# Editing a nanobody against the ribonuclease VapC

The target is the ribonuclease VapC from Thermodesulfobacteriota.

Target sequence: MNVLIDTSAWIDFFRNTDGAAGDLVADLIRLDRAYLTGPVMAELLHGVRSKREATQLHSVFATIPVLEISQKDWIATGNTLHTLRKKGLTIPLTDVLIASVAIANNMPILTLDKHFRHLSAECIQIP

Starting nanobody, numbered sequentially along the chain: QVQLQESGGGLVQAGGSLRLSCAASGNLASIRLIGWYRQAPGKEREFVAAILLESIGVYADSVKGRFTISRDNAKNTVYLQMNSLKPEDTAVYYCASDLDTYWGQGTQVTVSS

Modelled complex:
Amino acid sequence: MNVLIDTSAWIDFFRNTDGAAGDLVADLIRLDRAYLTGPVMAELLHGVRSKREATQLHSVFATIPVLEISQKDWIATGNTLHTLRKKGLTIPLTDVLIASVAIANNMPILTLDKHFRHLSAECIQIP
Amino acid sequence: QVQLQESGGGLVQAGGSLRLSCAASGNLASIRLIGWYRQAPGKEREFVAAILLESIGVYADSVKGRFTISRDNAKNTVYLQMNSLKPEDTAVYYCASDLDTYWGQGTQVTVSS
């Protein structure tokens, strides 16, 4: 089963040697089932603390397949944001976009971010 | 905290080979990403290769096909096998993990023409 890995799980993978989410990321990489998307890459690069961390991220990005974002994904994101606002929910555009890409590719999301509880994409159970 | 120590550098003729070692003082298996970097005199430190988890190697374009990164968790060591060496490979070579915040002393590689 292929899995879209969210920013929070990648951070756990890099920065927490005993993190449960990070361990799942490692297992998914070993199985060739881990996937990236553009917003996740951008968020990770935004958060680097040094040039070495940026270089290390680029080495990982070179090995992990990236899901492209289509016009349909953008439209689905806009529609979902509109629906969420009508329900009184404020969810970042990037989280809704990630969920839209996951749904379009029939992939669950591995994330520690509770915003995804309000989105229709499936989330991986973290032990 | 795991500390990394570089060794294996030396003087070699162009076309020759060297194997660098990056020995860990702690449990290497707990480190998910380890990289080799190099710095020639008067230049910025640059990426050479990295190993993600047990076996996924990533290489700078300038070294692809000539260098191979590997790890042996039983020996707590990461290796950089450098073949078909060129004078432009002359540099001090450093290893560092994704958890490290410092650079070691490195190991000198000198490739003569």
């Amino acid at each position: 089963m292929n899995v879209l890995i969210d920013t929070s799980a990648w951070i756990d993978f890099f920065r927490n040697t005993d993190g449960a989410a990070g361990d799942l990321v490692a297992d998914l990489i070993r199985l060739d089932r881990a996937y990236l998307t553009g917003p996740v890459m951008a968020e990770l690069l935004h958060g680097v603390r040094s040039k070495r961390e940026a270089t290390q991220l680029h080495s990982v990005f070179a090995t992990i397949p990236v899901l492209e974002i289509s016009q349909k994904d953008w439209i689905a994101t806009g529609n979902t944001l509109h629906t969420l606002r009508k329900k009184g929910l404020t969810i970042p555009l990037t989280d809704v976009l990630i969920a839209s890409v996951a749904i379009a590719n029939n992939m669950p999301i591995l994330t520690l971010d509770k915003h995804f509880r309000h989105l229709s994409a499936e989330c991986i159970q973290i032990p | 905290q795991v500390q990394l120590q570089e060794s294996g550098g030396g003087l070699v003729q162009a076309g020759g080979s060297l194997r660098l070692s990056c020995a860990a003082s702690g449990n290497l298996a707990s480190i998910r990403l380890i990289g080799w970097y190099r710095q020639a005199p008067g230049k910025e430190r640059e990426f050479v290769a990295a190993i993600l988890l047990e076996s996924i190697g990533v290489y700078a374009d300038s070294v692809k096909g000539r260098f191979t990164i590997s790890r042996d968790n039983a020996k707590n060591t990461v290796y950089l096998q450098m073949n078909s060496l060129k004078p432009e490979d002359t540099a001090v070579y450093y290893c560092a993990s994704d958890l490290d915040t410092y650079w070691g002393q490195g190991t000198q590689v000198t490739v003569s023409s």

All structures and changes in binding are computed predictions, unconfirmed by measurement.

## 1. V58A+S97F+L99K

The first round models V58A+S97F+L99K, which appears to impair binding severely, so the starting design remains the template. Binder A58 still rests against target S59, and K99 reaches target R15. Binder F97, however, loses the backbone hydrogen bond that serine makes to target Q56. The ring may be too bulky here, although its effect cannot be separated from the other edits.

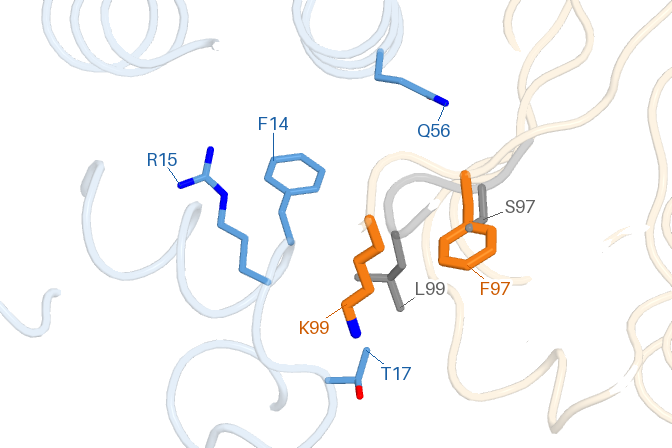
L99K and S97F near target F14, R15, T17 and Q56, with old side chains gray, new ones orange and target residues blue. Each close-up shows one of several predicted models, with close polar atoms joined by dashes; the text follows the consensus of the predictions, so the two can differ.

## 2. L52Y+V58R+Y102N

Predicted binding strength for L52Y+V58R+Y102N is far lower than for the template, which is kept. In the template, binder L52 lies against target F13 and V60, V58 meets target S59, and Y102 has a backbone hydrogen bond to target R52. The variant cannot be placed reliably, perhaps because the larger tyrosine and arginine crowd the interface.

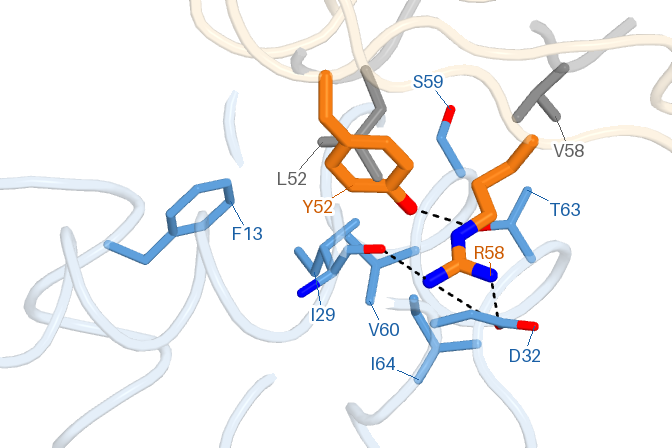
L52Y and V58R near target F13, I29, S59, V60 and T63.

## 3. E54Q

E54Q seems to diminish computed affinity sharply and is dropped. Binder E54 forms a salt bridge with target R30, whereas the glutamine variant has no dependable binding pose. Glutamine is similar in size but neutral, which suggests that the negative charge is what matters.

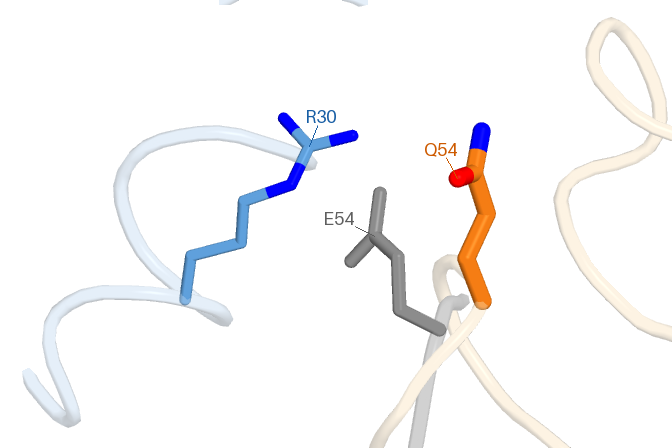
E54Q beside target R30.

## 4. S97N

Modeled next is S97N, which appears to leave binding about the same and is not adopted. Asparagine keeps the backbone hydrogen bond to target Q56, plausibly because another small polar residue preserves the loop's shape. Elsewhere, binder S30 gains contact with target T17, while binder E44 loses its salt bridge to target K51.

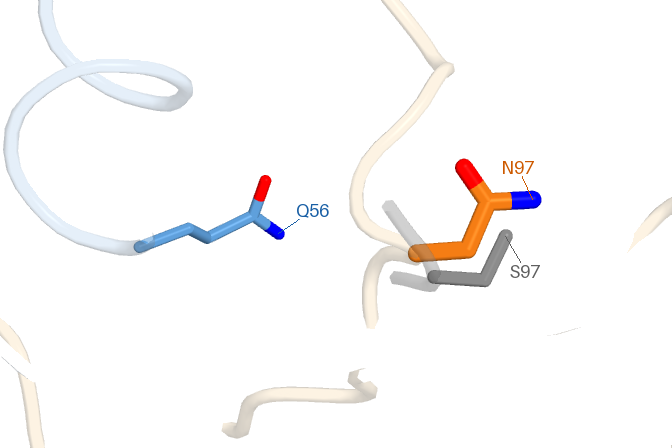
S97N beside target Q56.

## 5. R32P

For R32P, predicted binding is far weaker than for the template, which stands. Binder R32 touches target F13, hydrogen-bonds to the backbone of target G22 and pairs with target D23. The variant yields no trustworthy complex. Proline lacks both charge and hydrogen-bond donors, and it may also distort CDR1.

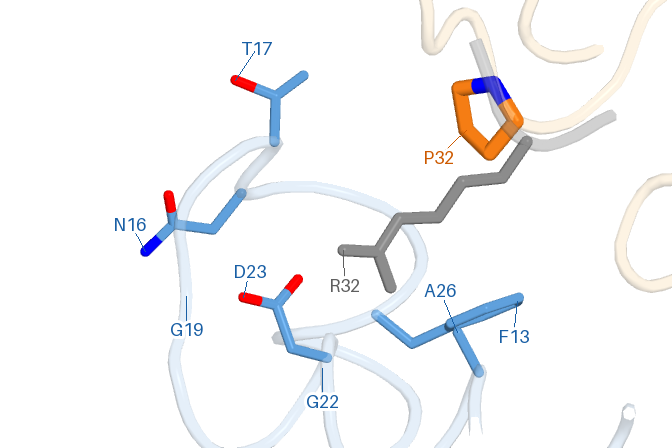
R32P overlaid on the template's pose, near target F13, G22 and D23.

## 6. S30T+L33R+D100I

S30T+L33R+D100I is predicted to diminish affinity greatly and is discarded. In the template, binder S30 grazes target T17, L33 lies against target Q56, and D100 has a backbone hydrogen bond to target R52. No reliable pose emerges for the variant. A long, charged arginine may fit poorly in the leucine's place, but that edit is not tested alone.

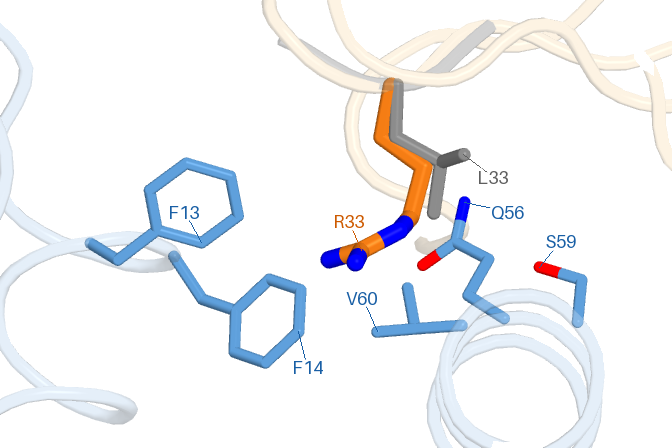
L33R overlaid on the template's pose, near target F13, F14, Q56 and V60.

## 7. E54D+I56L+D98N

This round models E54D+I56L+D98N, which appears to impair binding and is not kept. Binder D54 retains the salt bridge to target R30, and N98 gains a hydrogen bond to the backbone of target F14. Binder L56, however, loses the isoleucine's contact with target T63. The bond from binder R32 to target G22 and the packing of binder Y37 against target R52 also disappear, and these losses may outweigh the gains.

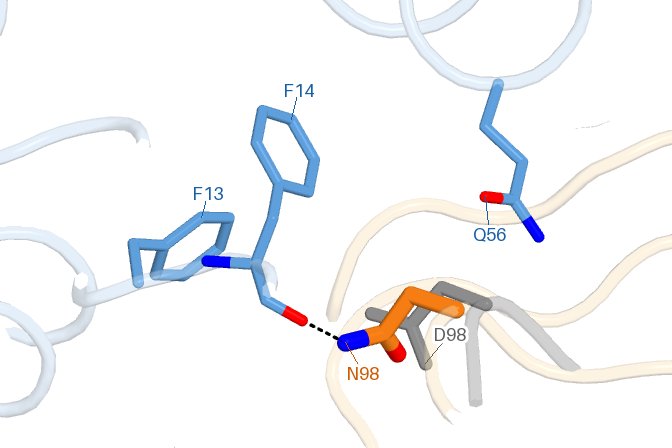
D98N near target F13, F14 and Q56.

## 8. I56S+L99V+T101W

Computed binding strength for I56S+L99V+T101W falls far below that of the template, which is unchanged. Binder I56 originally rests on target T63, while L99 and T101 only brush the target. Serine removes nonpolar surface and tryptophan adds considerable bulk. Either could be responsible, but the variant's pose is too uncertain to tell.

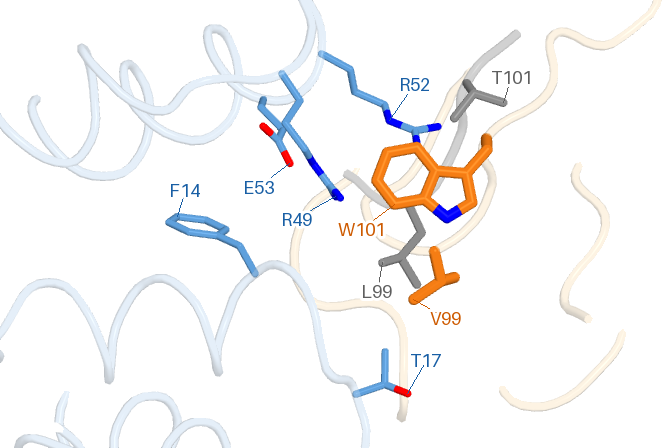
T101W and L99V near target F14, T17, R49, R52 and E53.

## 9. D98Y

D98Y seems to enhance predicted affinity and enters the template. Where aspartate only skims target F14 and Q56, tyrosine packs against target F14, E53 and Q56 and has a backbone hydrogen bond to Q56. Binder Y37 and A96 also gain hydrogen bonds to target Q56, while binder S97 loses its own. The ring probably fills underused space, and removing a negative charge near target E53 may help.

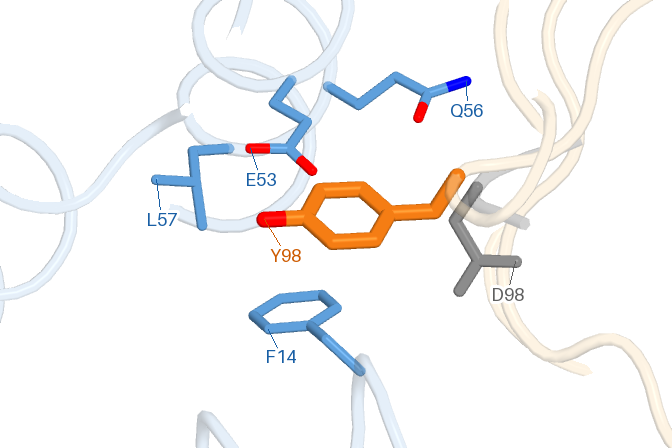
D98Y among target F14, E53, Q56 and L57.

## 10. R32K+V58T+L99V

When R32K+V58T+L99V is modeled, it appears to enhance binding, and all three edits are carried forward. Binder K32 gives up the arginine's contacts with target G22 and D23, keeps those with target F13, and bonds to the backbone of target N16. Binder T58, shaped like valine but bearing a hydroxyl, still lies against target S59 and adds a hydrogen bond to its backbone. Binder V99 largely withdraws from target R15. The new hydrogen bonds may explain the gain, but no single edit can be credited.

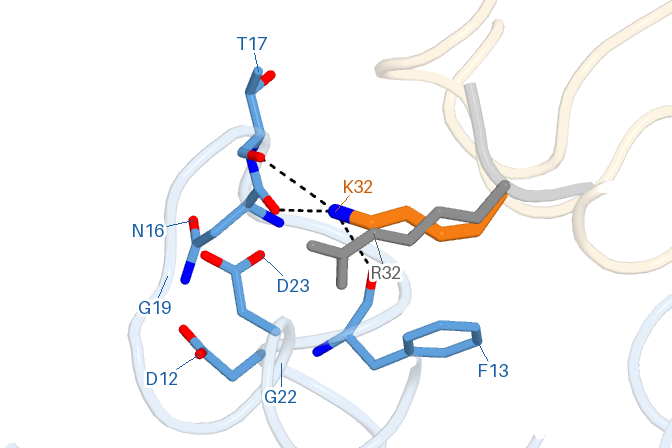
R32K near target F13, N16, G22 and D23.

## 11. S30R+D100G+T101D

Predicted binding strength for S30R+D100G+T101D is higher than for the template, which this variant replaces. Binder R30 keeps the serine's contact with target T17 and adds a salt bridge to target D18. Binder G100 preserves the backbone hydrogen bond to target R52, and binder S97 and V99 now form such bonds too, while D101 makes only glancing contact. Both the new charge pair and a more flexible CDR3 could contribute.

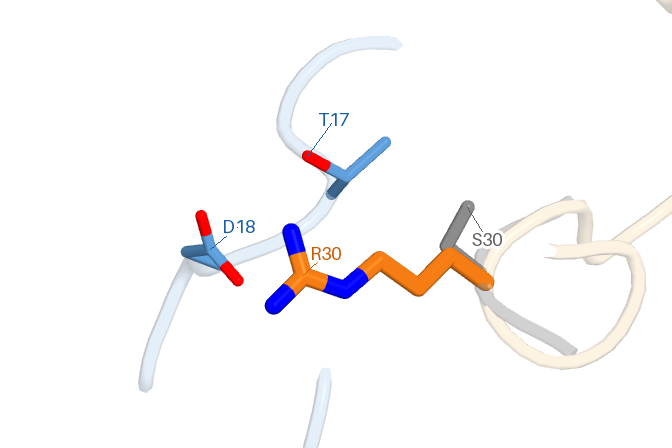
S30R beside target T17 and D18.

## 12. L53I+G100L+D101N

L53I+G100L+D101N seems to diminish modeled affinity greatly and is set aside. Binder I53 keeps the leucine's contacts with target F13, A26 and I29 and adds target R30. Binder L100 exchanges the backbone bond to target R52 for packing against target R15 and T17, and N101 makes no lasting contact. Binder Y37 and E44 lose hold of target R52 and K51, respectively. Weaker anchoring there may outweigh the new salt bridges from binder R30 and K32 to target D23.

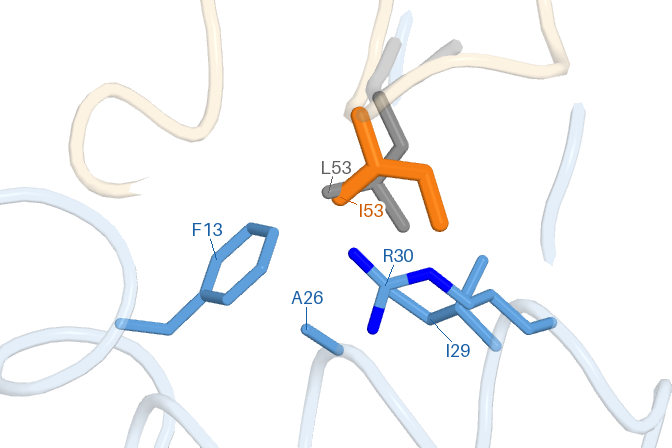
L53I among target F13, A26, I29 and R30.

## 13. L33Y+L52P+G100L

The model of L33Y+L52P+G100L points to severely impaired binding, so the template stays. Binder L33 normally contacts target Q56 and V60, L52 covers target F13, I29 and V60, and G100 bonds to target R52. The variant finds no convincing pose. Disrupted hydrophobic packing is a plausible cause, as is the loss of glycine shared with round 12.

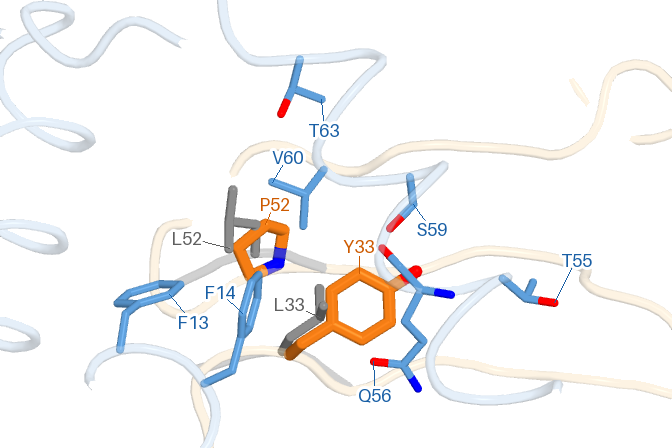
L33Y and L52P overlaid on the template's pose, near target F13, F14, Q56 and V60.

## 14. S55T

Computed binding strength for S55T seems about level with the template, which is retained. Neither serine nor threonine touches the target consistently, so the added methyl group probably has little to act on.

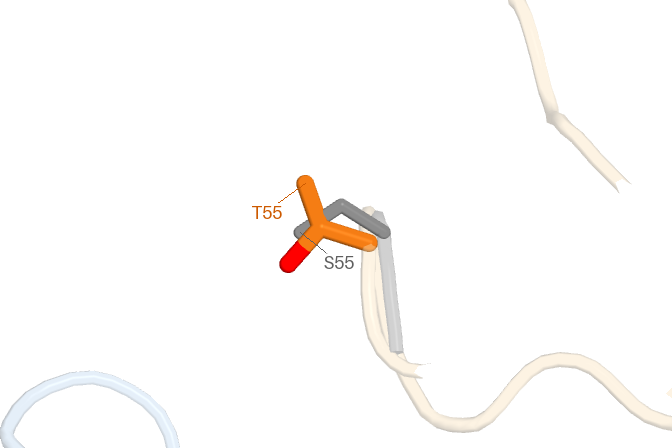
S55T, with no target residue close enough to be drawn.

## 15. V99W

V99W is predicted to diminish affinity and is not adopted. Binder W99 hydrogen-bonds to the backbone of target F14 but forfeits the valine's backbone bond to target R52. Binder S97 regains its bond to target Q56, while binder K32 loses its bond to target N16. The large indole may shift CDR3 into a less favorable arrangement.

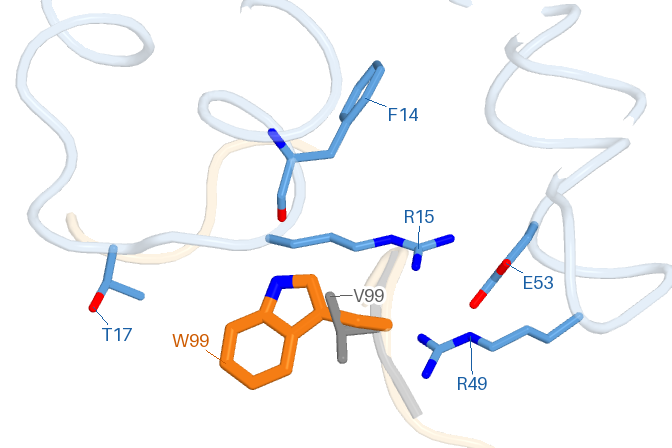
V99W near target F14, R15, T17, R49 and E53.

## 16. L33V+T58N+V99I

Modeled here is L33V+T58N+V99I, which appears to impair binding greatly and is dropped. Binder V33 keeps target Q56 but trades target V60 for F14, and N58 loses the threonine's hydrogen bond to target S59. Binder I99 keeps the bond to target R52 and adds contact with target R15. Binder K32, E44 and Y98 lose their links to target N16, K51 and L57, respectively, which suggests a broad loosening even though K32 now pairs with target D23.

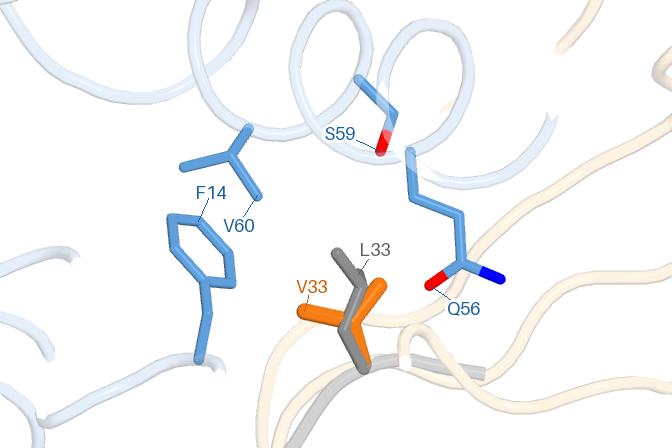
L33V near target F14, Q56, S59 and V60.

## Final design

The best design is the template from round 11, which carries S30R+R32K+V58T+D98Y+L99V+D100G+T101D. It is predicted to bind far better than the starting nanobody, and its interface is modeled with confidence.

Final sequence: QVQLQESGGGLVQAGGSLRLSCAASGNLARIKLIGWYRQAPGKEREFVAAILLESIGTYADSVKGRFTISRDNAKNTVYLQMNSLKPEDTAVYYCASYVGDYWGQGTQVTVSS

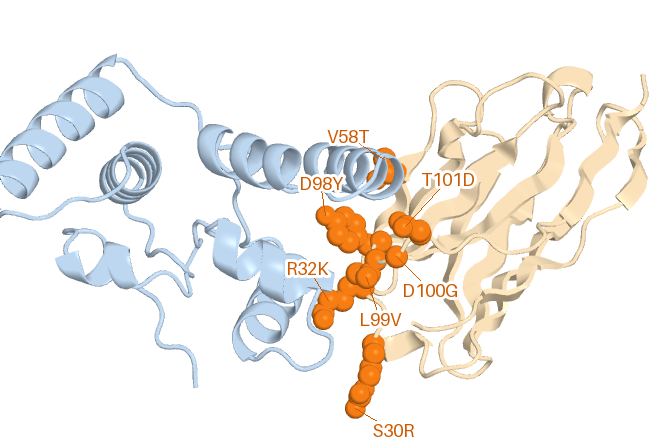
The final complex, with the target pale blue, the binder pale orange and side chains that differ from the start as orange spheres.

## What this target wants from a binder

The predictions favor aliphatic side chains at binder L33, L52 and L53, covering target F13, A26, I29 and V60, with binder I56 against target T63. Single edits give the clearest support for a negative charge at binder position 54, facing target R30, and for tyrosine at position 98, beside target F14 and Q56. Position 32 suits a long, basic hydrogen-bond donor. Arginine at 30 and threonine at 58 add polar contacts, though their support comes only from combined edits.

The models also favor a CDR3 whose backbone bonds to target R52, with compact residues at binder positions 97, 99 and 100. Framework residues Y37 and W103 lie against the same arginine, and binder E44 pairs with target K51. The predictions argue against neutralizing binder E54, placing proline at 32 or putting tryptophan at 99. Less directly, they disfavor replacing binder L33, L52 or I56 and adding bulk at 97 or 100. New contacts alone are a poor guide, since several variants gain them while losing established ones and are predicted to bind more weakly.